Scientist: The target is a bacterial MoaD/ThiS family protein. The site covers a helical face and the neighbouring strand and loops, and the binder is an antibody Fv.

Target sequence: MKITIEFTGITKSITQAGAIEFNVPQHFTYRDLVKMLAVKYPSMLGLIIDPDGETFMSSNMFVINGNLEFPAMILDQSPADGEFISLMSVITGG

Starting design: VH: EVQLVESGGGLVQPGRSLRLSCTASGFTLSYYTMDWVRQAPGKGLEWVAEIFAFKYVVHTEYAESVKGRFTISRDDSKSIVYLQMNSLRTEDTALYYCTRINLNLSKGNGSKYMDVWGKGTTVTVSS VL: DIQMTQSPSSVSASVGDRVTITCRASQSIRSWLNWYQQKPGKAPKLLIYKASSLESGVPSRFSGSGSGTDFTLTISSLQPEDFASYFCQQTFIYPYTFGGGTKVEME

Structure prediction before any mutation:
Amino acid sequence: MKITIEFTGITKSITQAGAIEFNVPQHFTYRDLVKMLAVKYPSMLGLIIDPDGETFMSSNMFVINGNLEFPAMILDQSPADGEFISLMSVITGG
Amino acid sequence: EVQLVESGGGLVQPGRSLRLSCTASGFTLSYYTMDWVRQAPGKGLEWVAEIFAFKYVVHTEYAESVKGRFTISRDDSKSIVYLQMNSLRTEDTALYYCTRINLNLSKGNGSKYMDVWGKGTTVTVSS
Amino acid sequence: DIQMTQSPSSVSASVGDRVTITCRASQSIRSWLNWYQQKPGKAPKLLIYKASSLESGVPSRFSGSGSGTDFTLTISSLQPEDFASYFCQQTFIYPYTFGGGTKVEME
Repeated sequence: MKITIEFTGITKSITQAGAIEFNVPQHFTYRDLVKMLAVKYPSMLGLIIDPDGETFMSSNMFVINGNLEFPAMILDQSPADGEFISLMSVITGG
Repeated sequence: EVQLVESGGGLVQPGRSLRLSCTASGFTLSYYTMDWVRQAPGKGLEWVAEIFAFKYVVHTEYAESVKGRFTISRDDSKSIVYLQMNSLRTEDTALYYCTRINLNLSKGNGSKYMDVWGKGTTVTVSS
Repeated sequence: DIQMTQSPSSVSASVGDRVTITCRASQSIRSWLNWYQQKPGKAPKLLIYKASSLESGVPSRFSGSGSGTDFTLTISSLQPEDFASYFCQQTFIYPYTFGGGTKVEME
């Protein structure tokens, strides 16, 4: 199946691309997506991706079909074929 | 013993094509991202292409100088990485190395480097 | 693209000398910097990864330091087998660019 990942802010500065398309197997999960990004872009560790490579740092979110999703809550779910996923930072001010 | 052996180099005229092969042994190729790096005679190293591997996801990256002309691919069942080089130019003349990417992601100590290199195969593009 | 500027381009040295090679990135690469050694007619060999981590089997006379944009490779006491070319490489962002190399030659 095909998914598209949009990079914004600091993630875009690392990928040097606005959006990248990946061909992934069926049953590929959002957990696999985070791990894949850590493997492909290891310089994201400690900036966007938690240092263990297993989840995004808590200030980072997916936007899927216009909906804000906490990665930790959907990690074991799979994207749909053709899904467009934006990575963005959500900063909670004090 | 972990080993990479390149083949398929040669002398060709500009505008022609060559396919390089990199045969891997001593490790399971499907677990590893693999790169091509070239070195023109008497010059430094230039990264050429990468074929990424993660859970059967395959993605490629190219240097701008070869994009649209070169295609990296892999056949994991044969343990071979390929570089298809089309529309060759004199500036593509180089020794081409196949490299294995080592990646460490443990506990904030991430690193990415080329830990195994082949001996290279020579491509000469000349009229 | 991140440009990697390596200096000097060559150095003449004697066995026992301390040799320092520098590498400068055109923008911050944090610590995503590797060093390779290449002897004439041979493939490059990894020496240092992640700016300062020594690859297994590499002698302790080799050390790396730096972060951000400025990096150094030091050979504390040059040995006969160390006459070679040395290349830095960044792996922070694609394309993974190399420095122009430093040739260490016998004086």

How should I read the results?

Colleague: Every structure and outcome here is computed, not measured. Numbering is sequential along each chain, with no antibody scheme.

Scientist: The first step is heavy-chain V57N, in CDR-H2. What happens?

Colleague: It is predicted to bind far more weakly. Valine rests against target V24, F28 and M36, a hydrophobic patch that probably suits a polar amide poorly. The variant has no reliable pose, so its contacts are unknown.

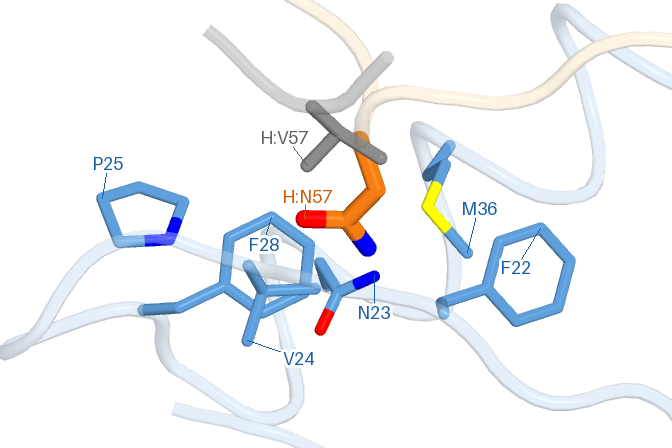
Heavy-chain V57N is overlaid on the earlier pose, with the old side chain gray, the new one orange and target residues, including V24, F28 and M36, blue. Dashes in these pictures mark polar contacts in a single prediction; the discussion ignores those that don't recur across predictions.

Scientist: And heavy-chain F52N, in the same loop?

Colleague: Computed binding goes down sharply. The phenyl ring lies against target M36, V39 and K40. No dependable pose emerges with asparagine, which presumably cannot replace that broad nonpolar surface.

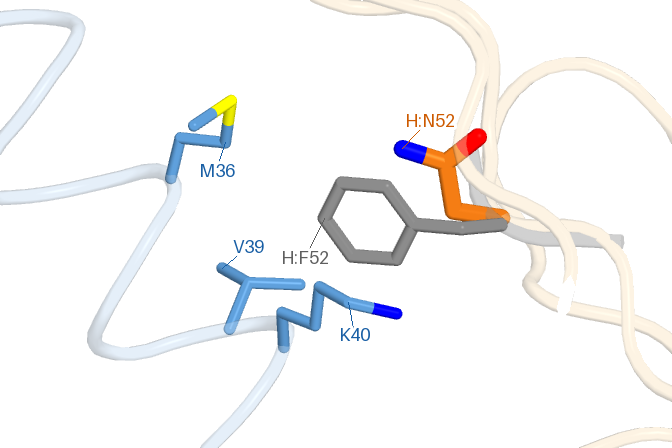
Heavy-chain F52N is superimposed on the earlier pose beside target M36, V39 and K40.

Scientist: What about heavy-chain V57K with heavy-chain G110Y, in CDR-H3?

Colleague: The pair comes out far behind in the prediction, with its placement uncertain. Lysine would bring charge to valine's hydrophobic patch, while tyrosine adds bulk where glycine only grazes target L45. Either could be responsible.

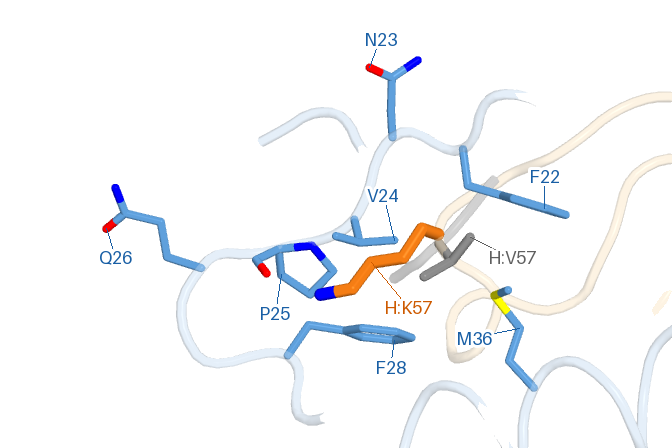
Heavy-chain V57K is laid over the earlier pose near target V24, F28 and M36.

Scientist: How does heavy-chain V57M fare?

Colleague: It is predicted to bind more weakly. Methionine keeps target V24 and M36 and reaches N23 and P25, but loses F28. Heavy-chain F52 also leaves target M36, and heavy-chain H59 leaves target I20. Hydrophobicity alone seems insufficient: the position appears to prefer a compact side chain.

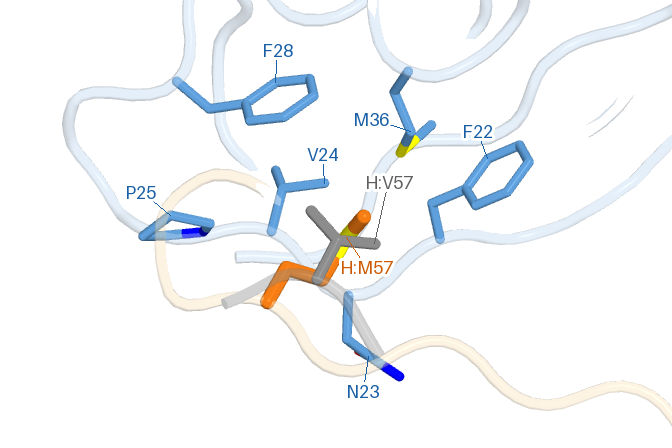
Heavy-chain V57M is shown with target N23, V24, P25, F28 and M36.

Scientist: What does heavy-chain F54H do, also in CDR-H2?

Colleague: The predicted effect is strongly negative. Phenylalanine nestles among target F28, D32, K35, M36 and V39. Histidine is smaller and more polar, so it may fill that space poorly, though there is no trustworthy pose to check.

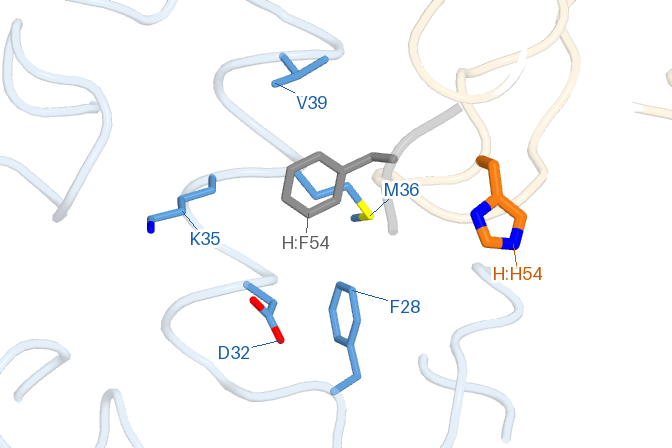
Heavy-chain F54H is overlaid on the earlier pose among target F28, D32, K35, M36 and V39.

Scientist: And heavy-chain F54M together with V57Y?

Colleague: Computed binding falls steeply. Methionine makes no lasting target contact, and tyrosine meets target P25 instead of valine's patch. Heavy-chain Y56 gains target V39, but heavy-chain K55 loses its salt bridge to target D32, and heavy-chain F52 and H59 lose target M36 and I20, respectively. The loop seems unseated, though neither substitution can be singled out.

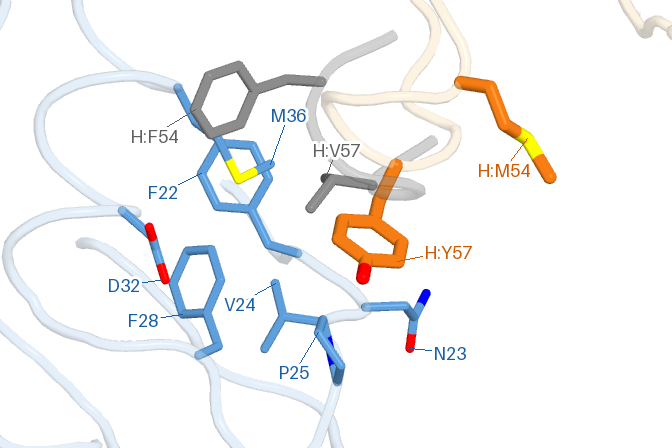
Heavy-chain F54M and V57Y appear with target V24, P25, F28, D32 and M36.

Scientist: What about light-chain R30L, in CDR-L1?

Colleague: It is predicted to be harmless, with binding about unchanged. Arginine hydrogen-bonds to the backbone of target S43 and leans on L47, whereas leucine only brushes L47. Those contacts seem dispensable here. The start remains the best design so far, so arginine stays.

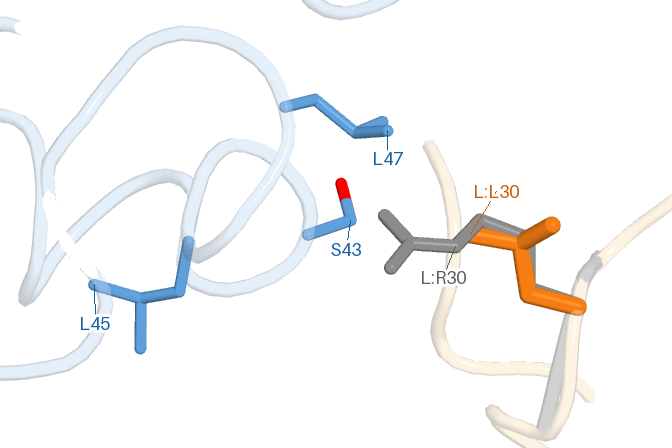
Light-chain R30L is shown beside target S43, L45 and L47.

Scientist: Back in CDR-H2, how does heavy-chain V58P do?

Colleague: It is predicted to be very harmful. Valine scarcely reaches target N23, so direct contacts don't explain this, and the variant cannot be placed reliably. Proline restricts the backbone and removes its amide hydrogen, which may distort the stretch carrying heavy-chain V57 and H59.

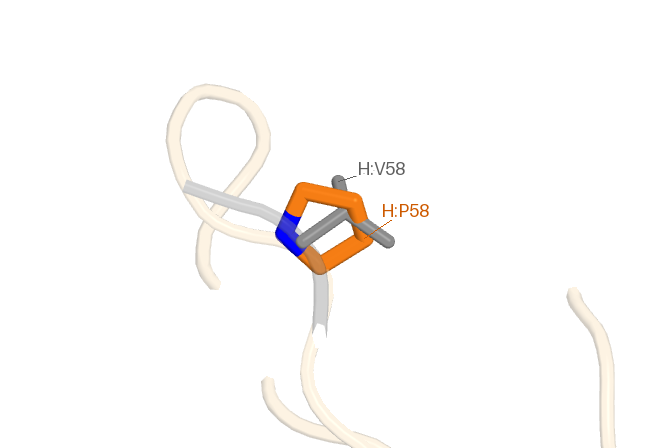
Heavy-chain V58P is shown with no target residue near enough to draw.

Scientist: The next step pairs heavy-chain N102K, in CDR-H3, with light-chain W32F, in CDR-L1. What is the result?

Colleague: The pair comes out ahead in the prediction. Neither residue at heavy-chain 102 steadily touches the target, and phenylalanine covers target P42 and S43 as tryptophan does. Light-chain Y94 gains a backbone hydrogen bond to target Q16, while heavy-chain H59 loses its hydrogen bond to target K40 and heavy-chain L103 leaves target P42. The contacts don't explain the gain or assign credit. Both substitutions join the best design so far.

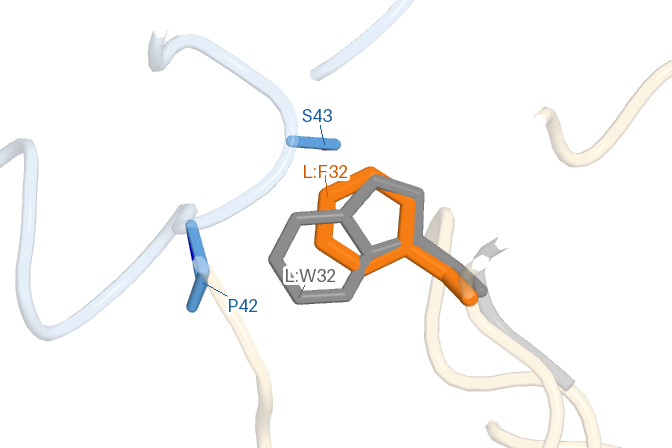
Light-chain W32F appears next to target P42 and S43.

Scientist: On that background, what does heavy-chain F54I do?

Colleague: It is predicted to bind much more weakly, and no convincing pose emerges. Isoleucine is hydrophobic, but its shorter, branched shape probably cannot span target F28, M36 and V39 as the flat phenyl ring does.

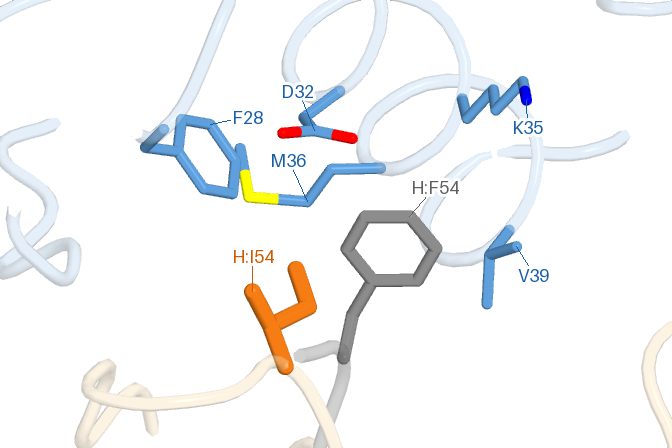
Heavy-chain F54I is superimposed on the earlier pose among target F28, D32, K35, M36 and V39.

Scientist: And heavy-chain G110L?

Colleague: Computed binding goes up. Glycine only skims target P42 and L45, whereas leucine settles against A38, V39 and L45, plausibly covering exposed nonpolar surface. Heavy-chain H59 regains its hydrogen bond to target K40, heavy-chain K112 bonds to the target V39 backbone, and heavy-chain K107 meets target E54. Meanwhile, heavy-chain L105 gives up target A38 and L45, and heavy-chain F54 leaves target D32. The leucine is carried forward.

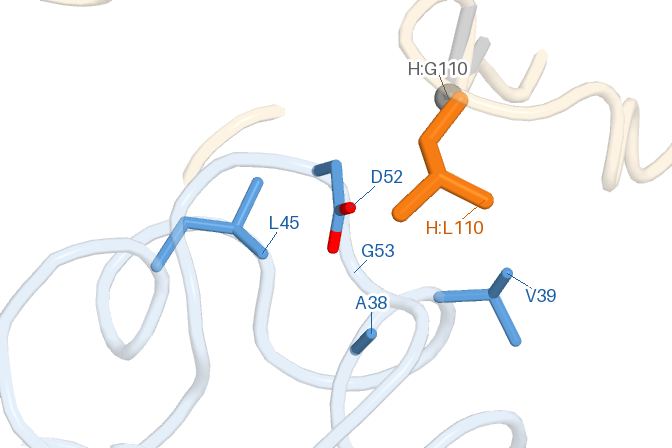
Heavy-chain G110L is shown near target A38, V39 and L45, with the old binder overlaid on the new pose.

Scientist: What happens with light-chain T91Y, in CDR-L3?

Colleague: It is predicted to bind more tightly. Both side chains merely graze target P42, so the larger ring may act indirectly, by shifting neighbouring loops. Heavy-chain G108 gains a backbone-to-backbone hydrogen bond with target P51, light-chain R30 bonds to the target P42 backbone, and heavy-chain L105 recovers target L45. The new heavy-chain K107 and K112 contacts disappear, and heavy-chain L110 leaves target A38. This becomes the best design so far.

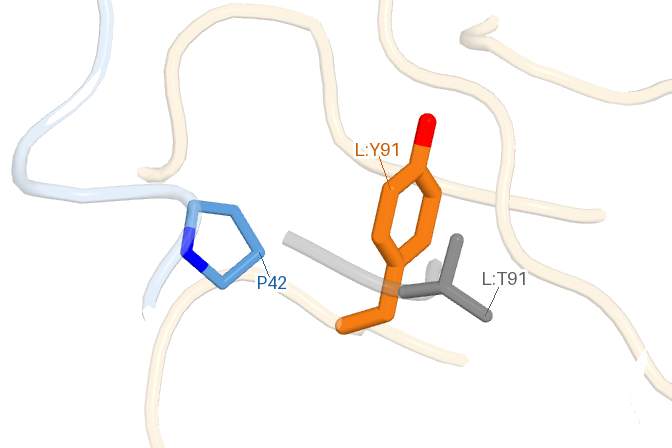
Light-chain T91Y is drawn with target P42.

Scientist: What if heavy-chain L110G restores the glycine?

Colleague: The predicted effect is negative. Leucine by now sits against target V39 and P42, while glycine hardly reaches P42 and L45. Light-chain R30 and F92 also lose their hold on target P42. Gains elsewhere, such as heavy-chain L105 meeting target A38, apparently don't compensate, which supports a role for the leucine side chain.

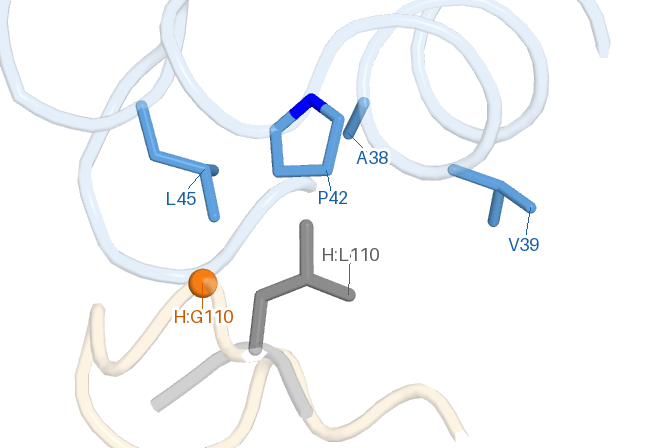
Heavy-chain L110G appears beside target A38, V39, P42 and L45.

Scientist: How about heavy-chain G108P, in CDR-H3, with light-chain I93S, in CDR-L3?

Colleague: That comes out behind in the prediction. Proline loses glycine's backbone hydrogen bond with target P51 and finds no stable contact, while serine touches target I14 in place of isoleucine's contact with Q16. Heavy-chain L105 leaves target L45, and light-chain R30 and F92 leave target P42. A stiffer loop, a smaller light-chain side chain or both could be the cause.

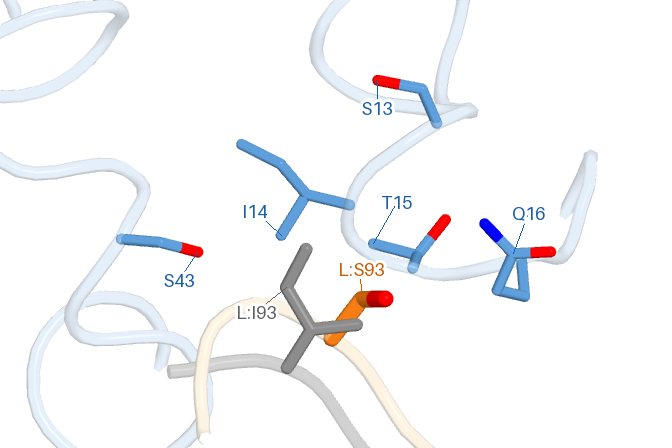
Light-chain I93S is shown near target I14, Q16 and S43.

Scientist: And heavy-chain Y56N, in CDR-H2, with heavy-chain L110E?

Colleague: Computed binding drops a long way. Heavy-chain residue 56 only brushes target N23 and P25 either way. Glutamate touches target L45 instead of leucine's V39 and P42. Hydrogen bonds to the backbones of target P42, L45 and P51 vanish, although heavy-chain V58 gains one with target N23. Charge on a nonpolar surface is a plausible cost, but Y56N may contribute too.

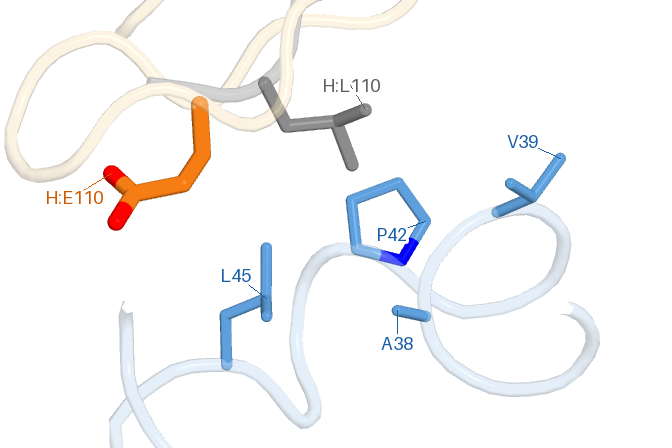
Heavy-chain L110E is drawn among target A38, V39, P42 and L45.

Scientist: Which design ranks best overall?

Colleague: The one carrying heavy-chain N102K and G110L with light-chain W32F and T91Y. It is predicted to bind far more tightly than the start.

Its sequence: VH: EVQLVESGGGLVQPGRSLRLSCTASGFTLSYYTMDWVRQAPGKGLEWVAEIFAFKYVVHTEYAESVKGRFTISRDDSKSIVYLQMNSLRTEDTALYYCTRIKLNLSKGNLSKYMDVWGKGTTVTVSS VL: DIQMTQSPSSVSASVGDRVTITCRASQSIRSFLNWYQQKPGKAPKLLIYKASSLESGVPSRFSGSGSGTDFTLTISSLQPEDFASYFCQQYFIYPYTFGGGTKVEME

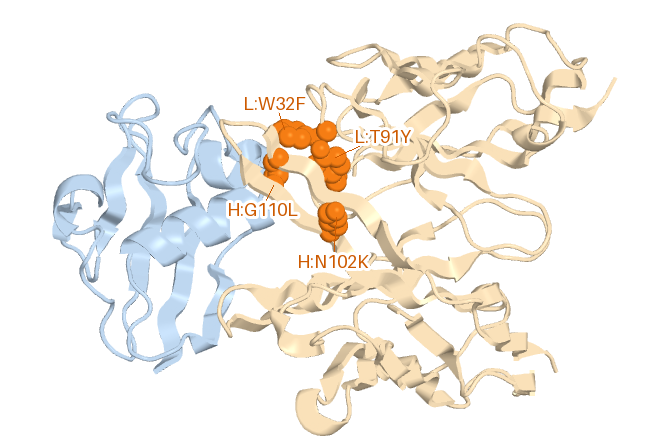
The whole final complex shows the target in pale blue, the binder in pale orange and the side chains that differ from the start as orange spheres.

Scientist: So what does this target want from a binder?

Colleague: The predictions favor a closely fitted hydrophobic CDR-H2: phenylalanines at heavy-chain 52 and 54 against target M36 and V39, and a compact valine at heavy-chain 57 against target V24 and F28. Modelled salt bridges from heavy-chain K55 and E61 to target D32 and K40 flank this core, though no step tests them directly.

They also favor leucine at heavy-chain 110, over target V39 and P42, and tyrosine at light-chain 91. Heavy-chain K102 and light-chain F32 are supported only as a pair, and light-chain 30 tolerates leucine in the starting design.

They argue against polar or differently shaped side chains in the CDR-H2 core and against proline at heavy-chain 58. Less certainly, because those substitutions come paired with others, they disfavor proline at heavy-chain 108 and negative charge at heavy-chain 110.